# Reading an antibody interface on HndB

The surface this antibody Fv covers is mostly helical, with a few loop residues, and it mixes charged side chains with aromatic rings. It belongs to HndB, a subunit of an NADP-reducing hydrogenase from Clostridia.

Target sequence: MISLADLNEIKRSYREPEGVQIVVRLGICGASVGAKEVFETFKNVVKEKGITGVRIYTTGCIGLCSQEPVVDVVVPGMPRVTYTFVTPEKARGIIFHHIERKQIIKEWVIPNLG

Starting design: VH: QVQLQESGPGLVKPSETLSLTCTVSGFSVSDYDSHWVRQAPGKGLEWLGVILAQGRTYYNTPFTSRLTISVDTSKNQFSLKLSSVTAADTAVYYCARDDSSALAHWGQGTLVTVSS VL: EIVLTQSPDFQSVTPKEKVTITCRASQSIYKDLHWYQQKPDQSPKLLIKHGSELHSGIPSRFSGSGSGTDFTLTINSLEAEDAATYYCQQSYDPPTTFGQGTKLEIK

Predicted complex (target, then binder):
Amino acid sequence: MISLADLNEIKRSYREPEGVQIVVRLGICGASVGAKEVFETFKNVVKEKGITGVRIYTTGCIGLCSQEPVVDVVVPGMPRVTYTFVTPEKARGIIFHHIERKQIIKEWVIPNLG
Amino acid sequence: QVQLQESGPGLVKPSETLSLTCTVSGFSVSDYDSHWVRQAPGKGLEWLGVILAQGRTYYNTPFTSRLTISVDTSKNQFSLKLSSVTAADTAVYYCARDDSSALAHWGQGTLVTVSS
Amino acid sequence: EIVLTQSPDFQSVTPKEKVTITCRASQSIYKDLHWYQQKPDQSPKLLIKHGSELHSGIPSRFSGSGSGTDFTLTINSLEAEDAATYYCQQSYDPPTTFGQGTKLEIK
């Protein structure tokens, strides 16, 4: 049984990743579907717009190859969101709507938990 | 209750700067995106620009060199300055608040006439 | 810049009839299109958001449909108070743009 005090201690010891993150999943089978281009687009747009405080990196992806390019977006105070079939155009849209305006683009979100 | 109210001079001389303020209540200007829209007499709606809650601005292309949108969080206001005005800038000016990208809340509008 | 073209520019309509107004975007804007009603000397009033979501307090005779480039505002049974100018607006990409407007008058 977890007490209220135990729950508060767990919250205090758990640390969310600092700041805004854009995580481009570069799966084994997804490299040929433009995940690298999407990653570079995120970096270029953030630099072009002078946006600071956004960490953009790649990570491996297992089990979601058919939905690639897959991008996770973390904004403090918002739920973690996973987008699928991301293109360079959608990457610009994610930056404008999700990062700058804090508006999740519901139509692009993965329909099932991945 | 969400309210927006435009204020400023109704008459501006050509070549001068049009300056308007939107005073908001029922929300903090720092939590929402704030827009300016205008409408020349007998014409359609023309979007001027937005200041995002986090401070970045976007301006409509014809106005990028003349328009400044700013916010004063201590007064819960946001403002528009349009420099070098001509008669073509005569319009009703609206401030509006964005709710999930839709402009759900509007001020009543204020007519600004550019005339000598 | 994303251009929104409304059709028709003007329509004279009989009460109780169904009215359809269209808005075509110059590129896909997904569902980022909103509809506004404006009566003379009044501020615009949000009717439909995100293509099809009825805004709070708007009568159910108003509906919206479409995605991508082709959008429609429908008034199922026109009432006299619906005489107004209607605008579509995209919020997909700045600069945000409005359609040129559609004026509805009552016969």
């Amino acid at each position: 049984m977890i007490s209220l005090a135990d729950l508060n201690e767990i919250k205090r010891s758990y640390r969310e990743p600092e700041g805004v993150q854009i995580v481009v999943r570069l799966g084994i089978c997804g490299a040929s579907v433009g995940a690298k281009e999407v990653f570079e687009t995120f970096k270029n747009v953030v630099k072009e717009k002078g946006i600071t405080g956004v960490r953009i990196y790649t990570t491996g992806c297992i089990g979601l190859c058919s939905q690639e390019p897959v991008v996770d977006v973390v904004v403090p105070g918002m739920p973690r969101v996973t987008y699928t079939f991301v293109t360079p155009e959608k990457a610009r849209g994610i930056i404008f709507h999700h990062i700058e305006r804090k508006q999740i683009i519901k139509e692009w979100v993965i329909p099932n938990l991945g | 209750q969400v309210q927006l109210q435009e204020s400023g001079p109704g008459l501006v001389k050509p070549s001068e700067t049009l300056s308007l303020t939107c005073t908001v209540s029922g929300f903090s200007v720092s939590d929402y995106d704030s827009h300016w829209v205008r409408q020349a007499p007998g014409k359609g709606l023309e979007w001027l620009g937005v200041i995002l809650a986090q401070g970045r601005t976007y301006y409509n292309t014809p106005f990028t060199s003349r328009l400044t949108i700013s916010v004063d969080t201590s007064k819960n206001q946001f403002s528009l300055k349009l420099s070098s005005v001509t008669a073509a800038d005569t319009a009703v000016y609206y401030c509006a608040r964005d709710d999930s990208s839709a402009l759900a809340h509007w001020g009543q509008g204020t007519l600004v006439t550019v005339s000598s | 810049e994303i251009v929104l073209t409304q059709s028709p520019d003007f329509q004279s309509v009989t009460p109780k009839e169904k009215v359809t107004i269209t808005c075509r975007a110059s590129q896909s804007i997904y569902k980022d299109l909103h509809w506004y009603q404006q009566k003379p000397d009044q501020s615009p009033k949000l009717l439909i958001k995100h293509g099809s979501e009825l805004h709070s307090g708007i009568p159910s005779r108003f509906s919206g449909s479409g995605s991508g480039t082709d959008f429609t505002l429908t008034i199922n049974s026109l009432e006299a108070e619906d005489a107004a100018t209607y605008y579509c607006q995209q919020s997909y990409d700045p600069p945000t743009t409005f359609g040129q407007g559609t004026k509805l008058e009552i016969k």

All structures and binding effects here come from computation, not measurement. Numbering runs sequentially along each chain. Binder residues carry VH or VL, and unprefixed residues belong to the target.

In the starting model, VH gathers around K49, F96, E100 and R101, while VL reaches F96, H97 and W108. Each mutant is built on, and compared with, the best design so far.

## VH L52N/VL D32A

Problem: Is VH L52N/VL D32A a weaker or stronger partner for HndB?

Solution: Much weaker, the prediction says. VH L52, in CDR-H2, rests against E100 and R101, while VL D32, in CDR-L1, only grazes H97. The mutant cannot be placed reliably. Polar asparagine may suit the carbon stems of E100 and R101 poorly, but either mutation could be responsible.

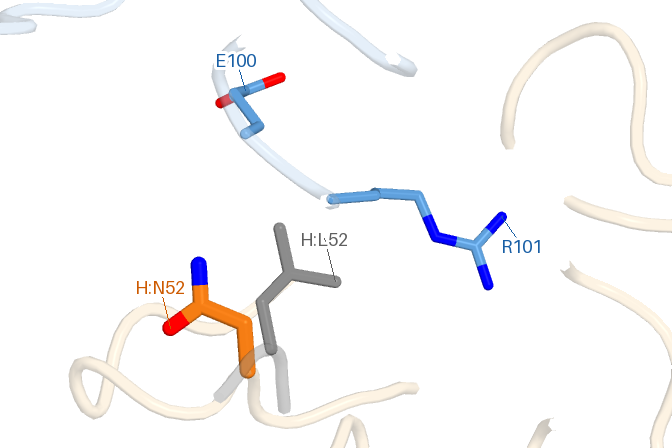
VH L52N is overlaid on the starting pose near E100 and R101, with the old side chain gray, the new one orange and target residues blue. Each close-up shows one of several predicted models, with close polar atoms joined by dashes; a bond that most other predictions lack is treated as absent in the text.

## VL Y30D/VL Y92G

Problem: Would I regret ordering VL Y30D/VL Y92G?

Solution: Probably; predicted binding gets far worse. Both tyrosines lie against W108, and the backbone of VL Y92, in CDR-L3, hydrogen-bonds to H97. No dependable pose emerges, but aspartate and glycine presumably cannot replace the rings around the tryptophan.

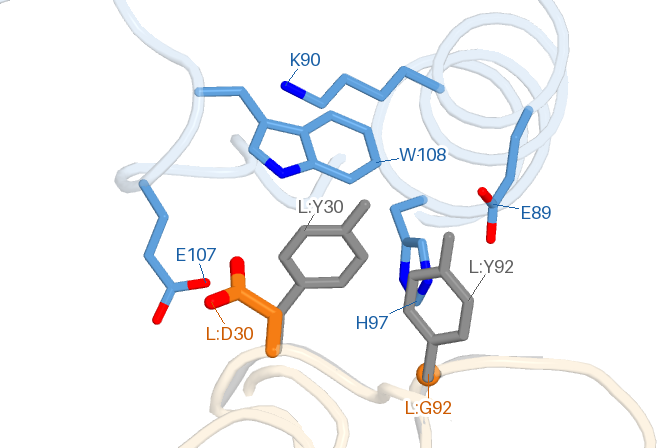
VL Y30D/VL Y92G is overlaid on the starting pose near E89, H97 and W108.

## VH L52R/VL Y30V

Problem: Is VH L52R/VL Y30V likely to reinforce the interaction?

Solution: No, it is expected to undermine it severely. The new contacts are uncertain. Arginine may be repelled by R101, which the leucine touches, and valine may fall short of W108.

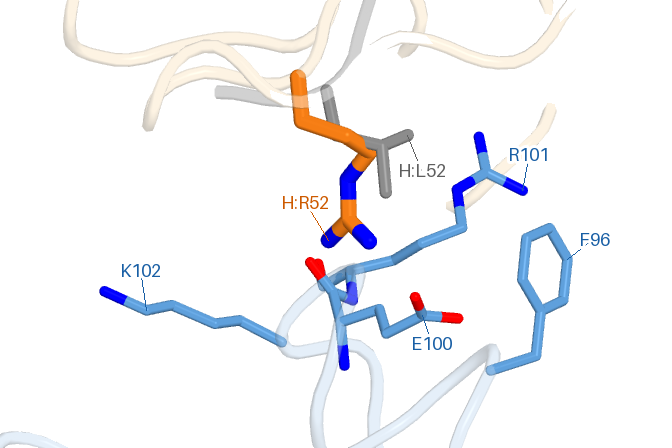
VH L52R is overlaid on the starting pose near F96, E100, R101 and K102.

## VH D33F/VL K31N

Problem: Does VH D33F/VL K31N leave affinity intact?

Solution: No, predicted affinity drops. VH D33, in CDR-H1, forms a salt bridge with R101, whereas VL K31 merely brushes E107. Phenylalanine cannot keep that bridge, a plausible cause, though the pose is unreliable and the mutations are not separated.

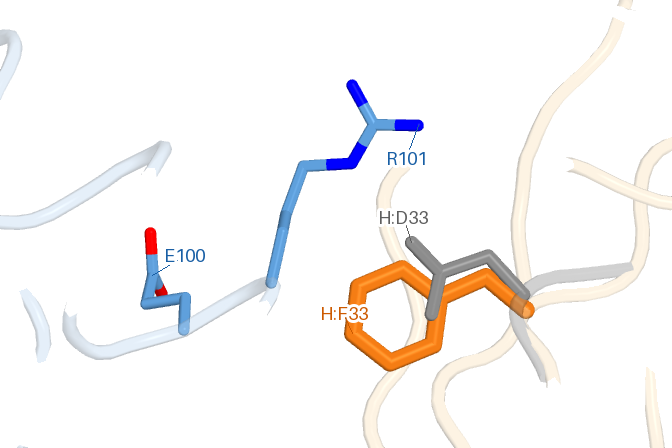
VH D33F is overlaid on the starting pose beside E100 and R101.

## VH D33S/VH S101I

Problem: Does VH D33S/VH S101I make a weaker or stronger partner?

Solution: Far weaker, by the computation. Both original residues hold R101, VH D33 by charge and VH S101, in CDR-H3, by a hydrogen bond. The mutant's placement is unresolved, but removing a carboxylate and a hydroxyl probably disrupts the arginine's polar surroundings.

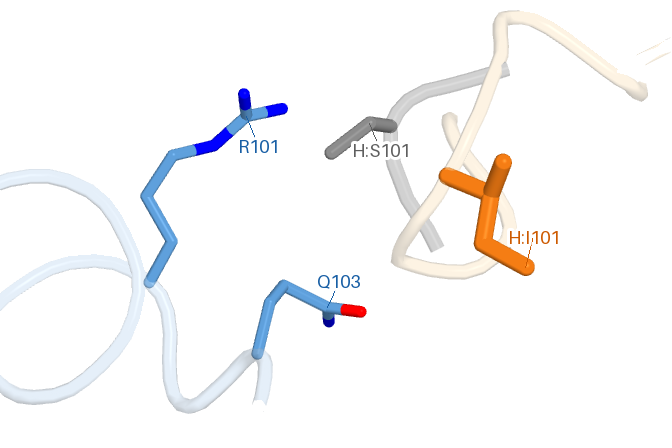
VH S101I is overlaid on the starting pose beside R101 and Q103.

## VL Y30A/VL Y92R

Problem: Is VL Y30A/VL Y92R an order I'd regret?

Solution: Probably; modelled binding gets worse. The rings against W108 disappear again, and no trustworthy pose results. The loss is milder than with VL Y30D/VL Y92G, perhaps because arginine retains some packing surface.

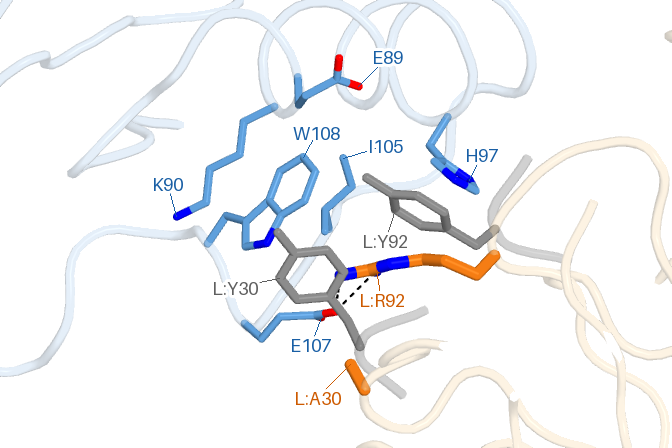
VL Y30A/VL Y92R is shown with target residues including E89, H97 and W108.

## VH R56D

Problem: Should we expect VH R56D to reinforce the interaction?

Solution: No, the prediction has it badly undermined. VH R56, in CDR-H2, lies along K49, hydrogen-bonds to its backbone and forms a salt bridge with E100. The new geometry is uncertain, but a short, negative aspartate would likely lose these contacts and repel E100.

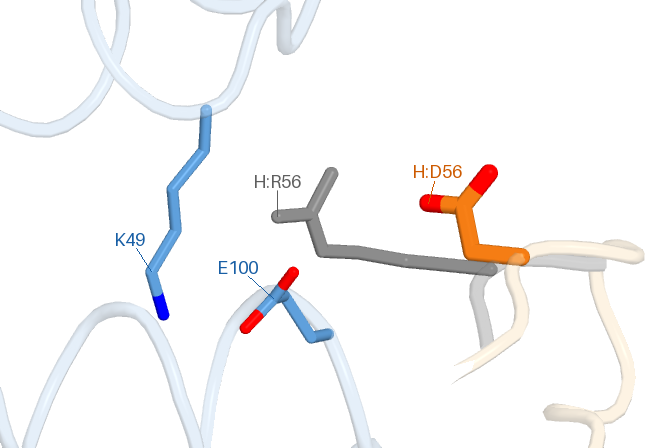
VH R56D is overlaid on the starting pose beside K49 and E100.

## VL D32F

Problem: Does affinity stay the same with VL D32F?

Solution: No, predicted affinity actually rises sharply. Where aspartate hardly reaches H97, phenylalanine settles against both H97 and I105. Hydrogen bonds also appear between the VL S91 backbone and H97, and between VL Y92 and the G93 backbone. The ring seems to fill space that a small, charged side chain uses poorly. This mutant becomes the best design so far.

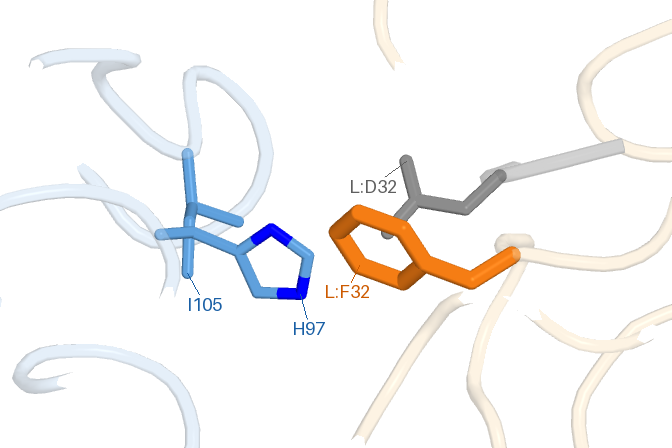
VL D32F is shown with H97 and I105.

## VH Y58R/VL F32L

Problem: Is VH Y58R/VL F32L a stronger or weaker partner?

Solution: Much weaker, in the model. VH Y58, in CDR-H2, contacts K49, F96 and E100 and hydrogen-bonds to the charged pair, while VL F32 covers H97 and I105. Losing either ring could be costly, and without a credible pose we cannot divide the blame.

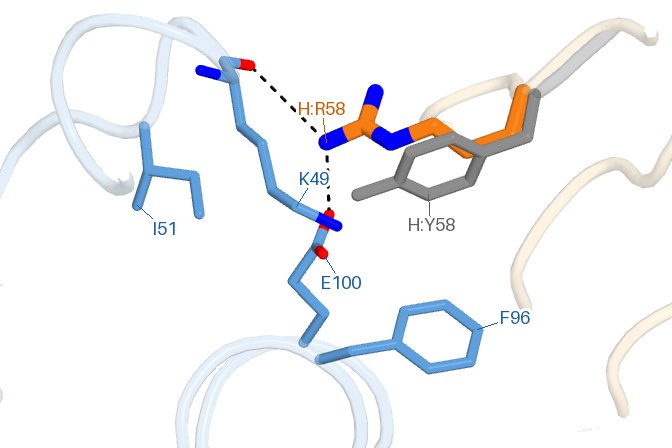
VH Y58R is shown with K49, I51, F96 and E100.

## VL P94G

Problem: Would I be sorry to have ordered VL P94G?

Solution: Probably; computed binding worsens. This CDR-L3 proline presses against F96, which glycine scarcely touches, and VL Y92 loses its hydrogen bond to the G93 backbone. Proline may supply both a nonpolar surface and a stiffer loop.

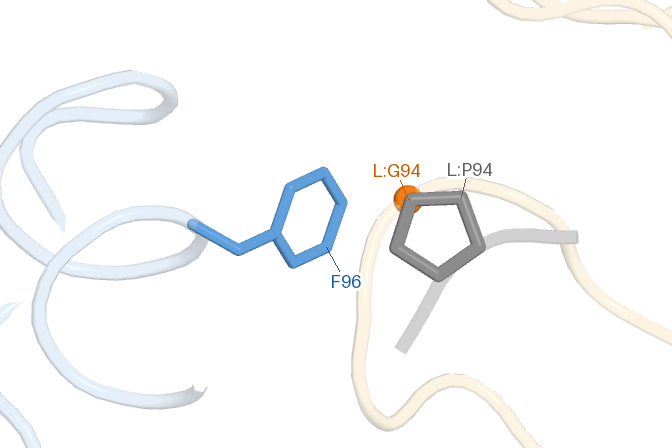
VL P94G is shown beside F96.

## VH Q54S/VL Y92F

Problem: Is the interaction likely to be reinforced by VH Q54S/VL Y92F?

Solution: Yes, it is predicted to strengthen. VH position 54 only skims E100, before and after. VL F92 keeps the packing against G93 and W108 and its own backbone bond to H97, but gives up the E89 contact and the hydrogen bonds to the E89 and G93 backbones. Meanwhile, K49 trades a hydrogen bond with VH Y58 for a salt bridge with VL D93.

The tyrosine hydroxyl therefore looks dispensable, and the new bridge may help, though neither mutation can take sole credit. Both join VL D32F in the best design so far.

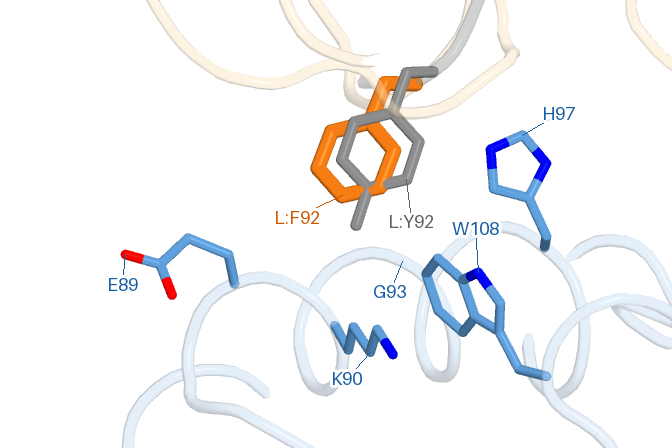
VL Y92F is shown with E89, K90, G93, H97 and W108.

## VH S100H/VL F32L

Problem: Does VH S100H/VL F32L preserve affinity?

Solution: No, modelled affinity drops. Histidine, like serine, makes only glancing contact with Q103. VL L32 still meets H97 but loses I105, while VL F92 picks up E89. Leucine's shorter reach is a likely explanation, although the histidine may contribute.

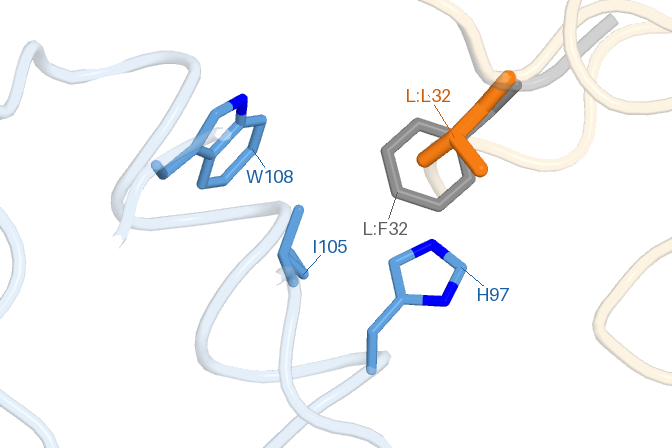
VL F32L is shown with H97, I105 and W108.

## VH Y58P/VL Y30T

Problem: Does HndB find a weaker or stronger partner in VH Y58P/VL Y30T?

Solution: A far weaker one, by prediction. VH P58 loses K49 and F96 and retains only a faint touch on E100. VL T30 keeps W108 but loses K90, and VH S101 no longer bonds to R101. New packing, of VH L52 against E100 and VL D93 against R92, apparently cannot compensate.

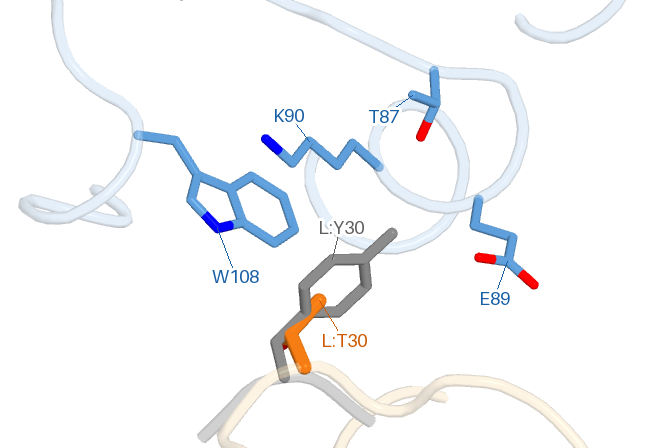
VL Y30T is shown with T87, E89, K90 and W108.

## VH Y58M/VH S100L

Problem: Binding-wise, would I regret VH Y58M/VH S100L?

Solution: Probably; predicted binding falls steeply. Methionine still lies against F96 and E100 but loses K49 and the hydrogen bond to E100. The salt bridge from VL D93 to K49 also goes. VH L100 gains packing against Q103, as does VH L52 against E100, which suggests that extra nonpolar contact does not replace those polar links.

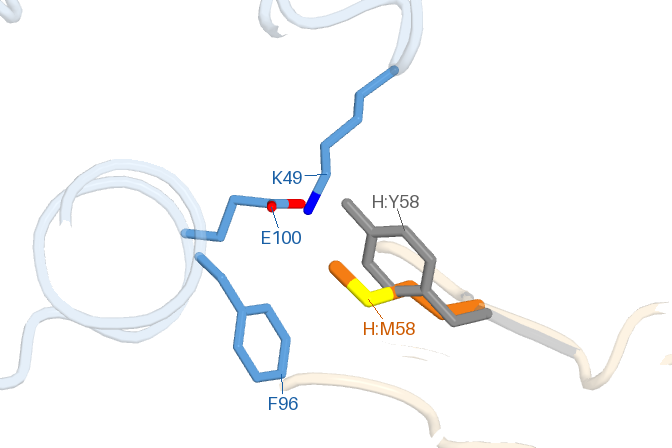
VH Y58M is shown with K49, F96 and E100.

## VL I29V

Problem: Is VL I29V likely to reinforce binding?

Solution: No, binding is expected to stay about the same. Neither side chain makes lasting contact with HndB, so this small trim in CDR-L1 probably leaves the interface alone. The best design so far keeps isoleucine.

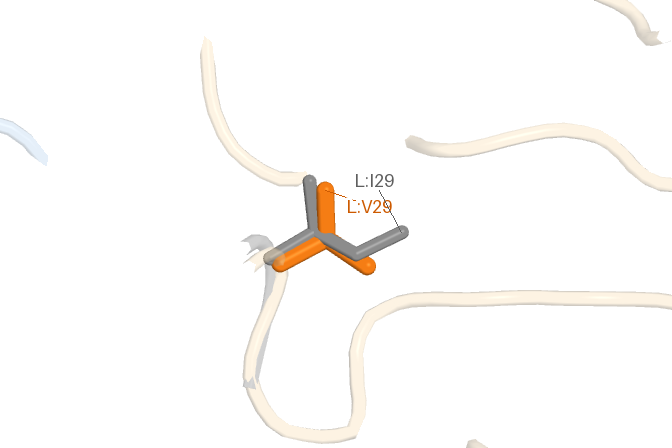
VL I29V is shown with no target residue near enough to draw.

## VL F32P

Problem: Does VL F32P leave affinity intact?

Solution: No, computed affinity drops a long way. Proline loses both H97 and I105, and a new contact between VL F92 and E89 does not make up for them. It may also distort CDR-L1, but the missing ring is the simplest explanation.

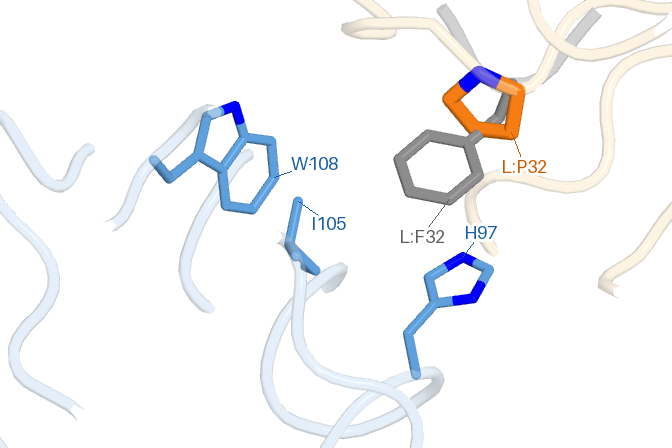
VL F32P is shown with H97, I105 and W108.

## VH Q54S/VL D32F/VL Y92F

The best design overall carries these three mutations and is predicted to bind far better than the start, with a confidently modelled interface.

Final design: VH: QVQLQESGPGLVKPSETLSLTCTVSGFSVSDYDSHWVRQAPGKGLEWLGVILASGRTYYNTPFTSRLTISVDTSKNQFSLKLSSVTAADTAVYYCARDDSSALAHWGQGTLVTVSS VL: EIVLTQSPDFQSVTPKEKVTITCRASQSIYKFLHWYQQKPDQSPKLLIKHGSELHSGIPSRFSGSGSGTDFTLTINSLEAEDAATYYCQQSFDPPTTFGQGTKLEIK

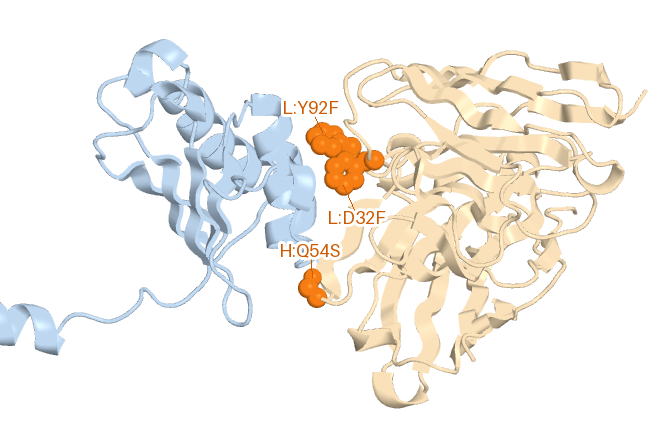
The whole complex shows HndB in pale blue and the binder in pale orange, with the VH Q54S/VL D32F/VL Y92F side chains as orange spheres.

So what does HndB want from a binder? On VL, the predictions favor broad nonpolar surfaces: phenylalanine at VL 32 against H97 and I105, aromatic rings at VL 30 and VL 92 around W108, and proline at VL 94 against F96. VL D93 adds salt bridges to K49 and R92, although no mutant tests it directly.

On VH, they favor matched charges and hydrogen bonds. R101 is held by VH D33, VH S101 and the untested VH D98, with VH L52 packed alongside, while VH R56 and VH Y58 span K49 and E100.

The clearest things to avoid, each isolated by a single mutation, are aspartate at VH 56, aspartate or proline at VL 32, and glycine at VL 94. With less certainty about individual positions, the predictions also favor keeping the tyrosine at VH 58, the rings beside W108 and the polar partners of R101.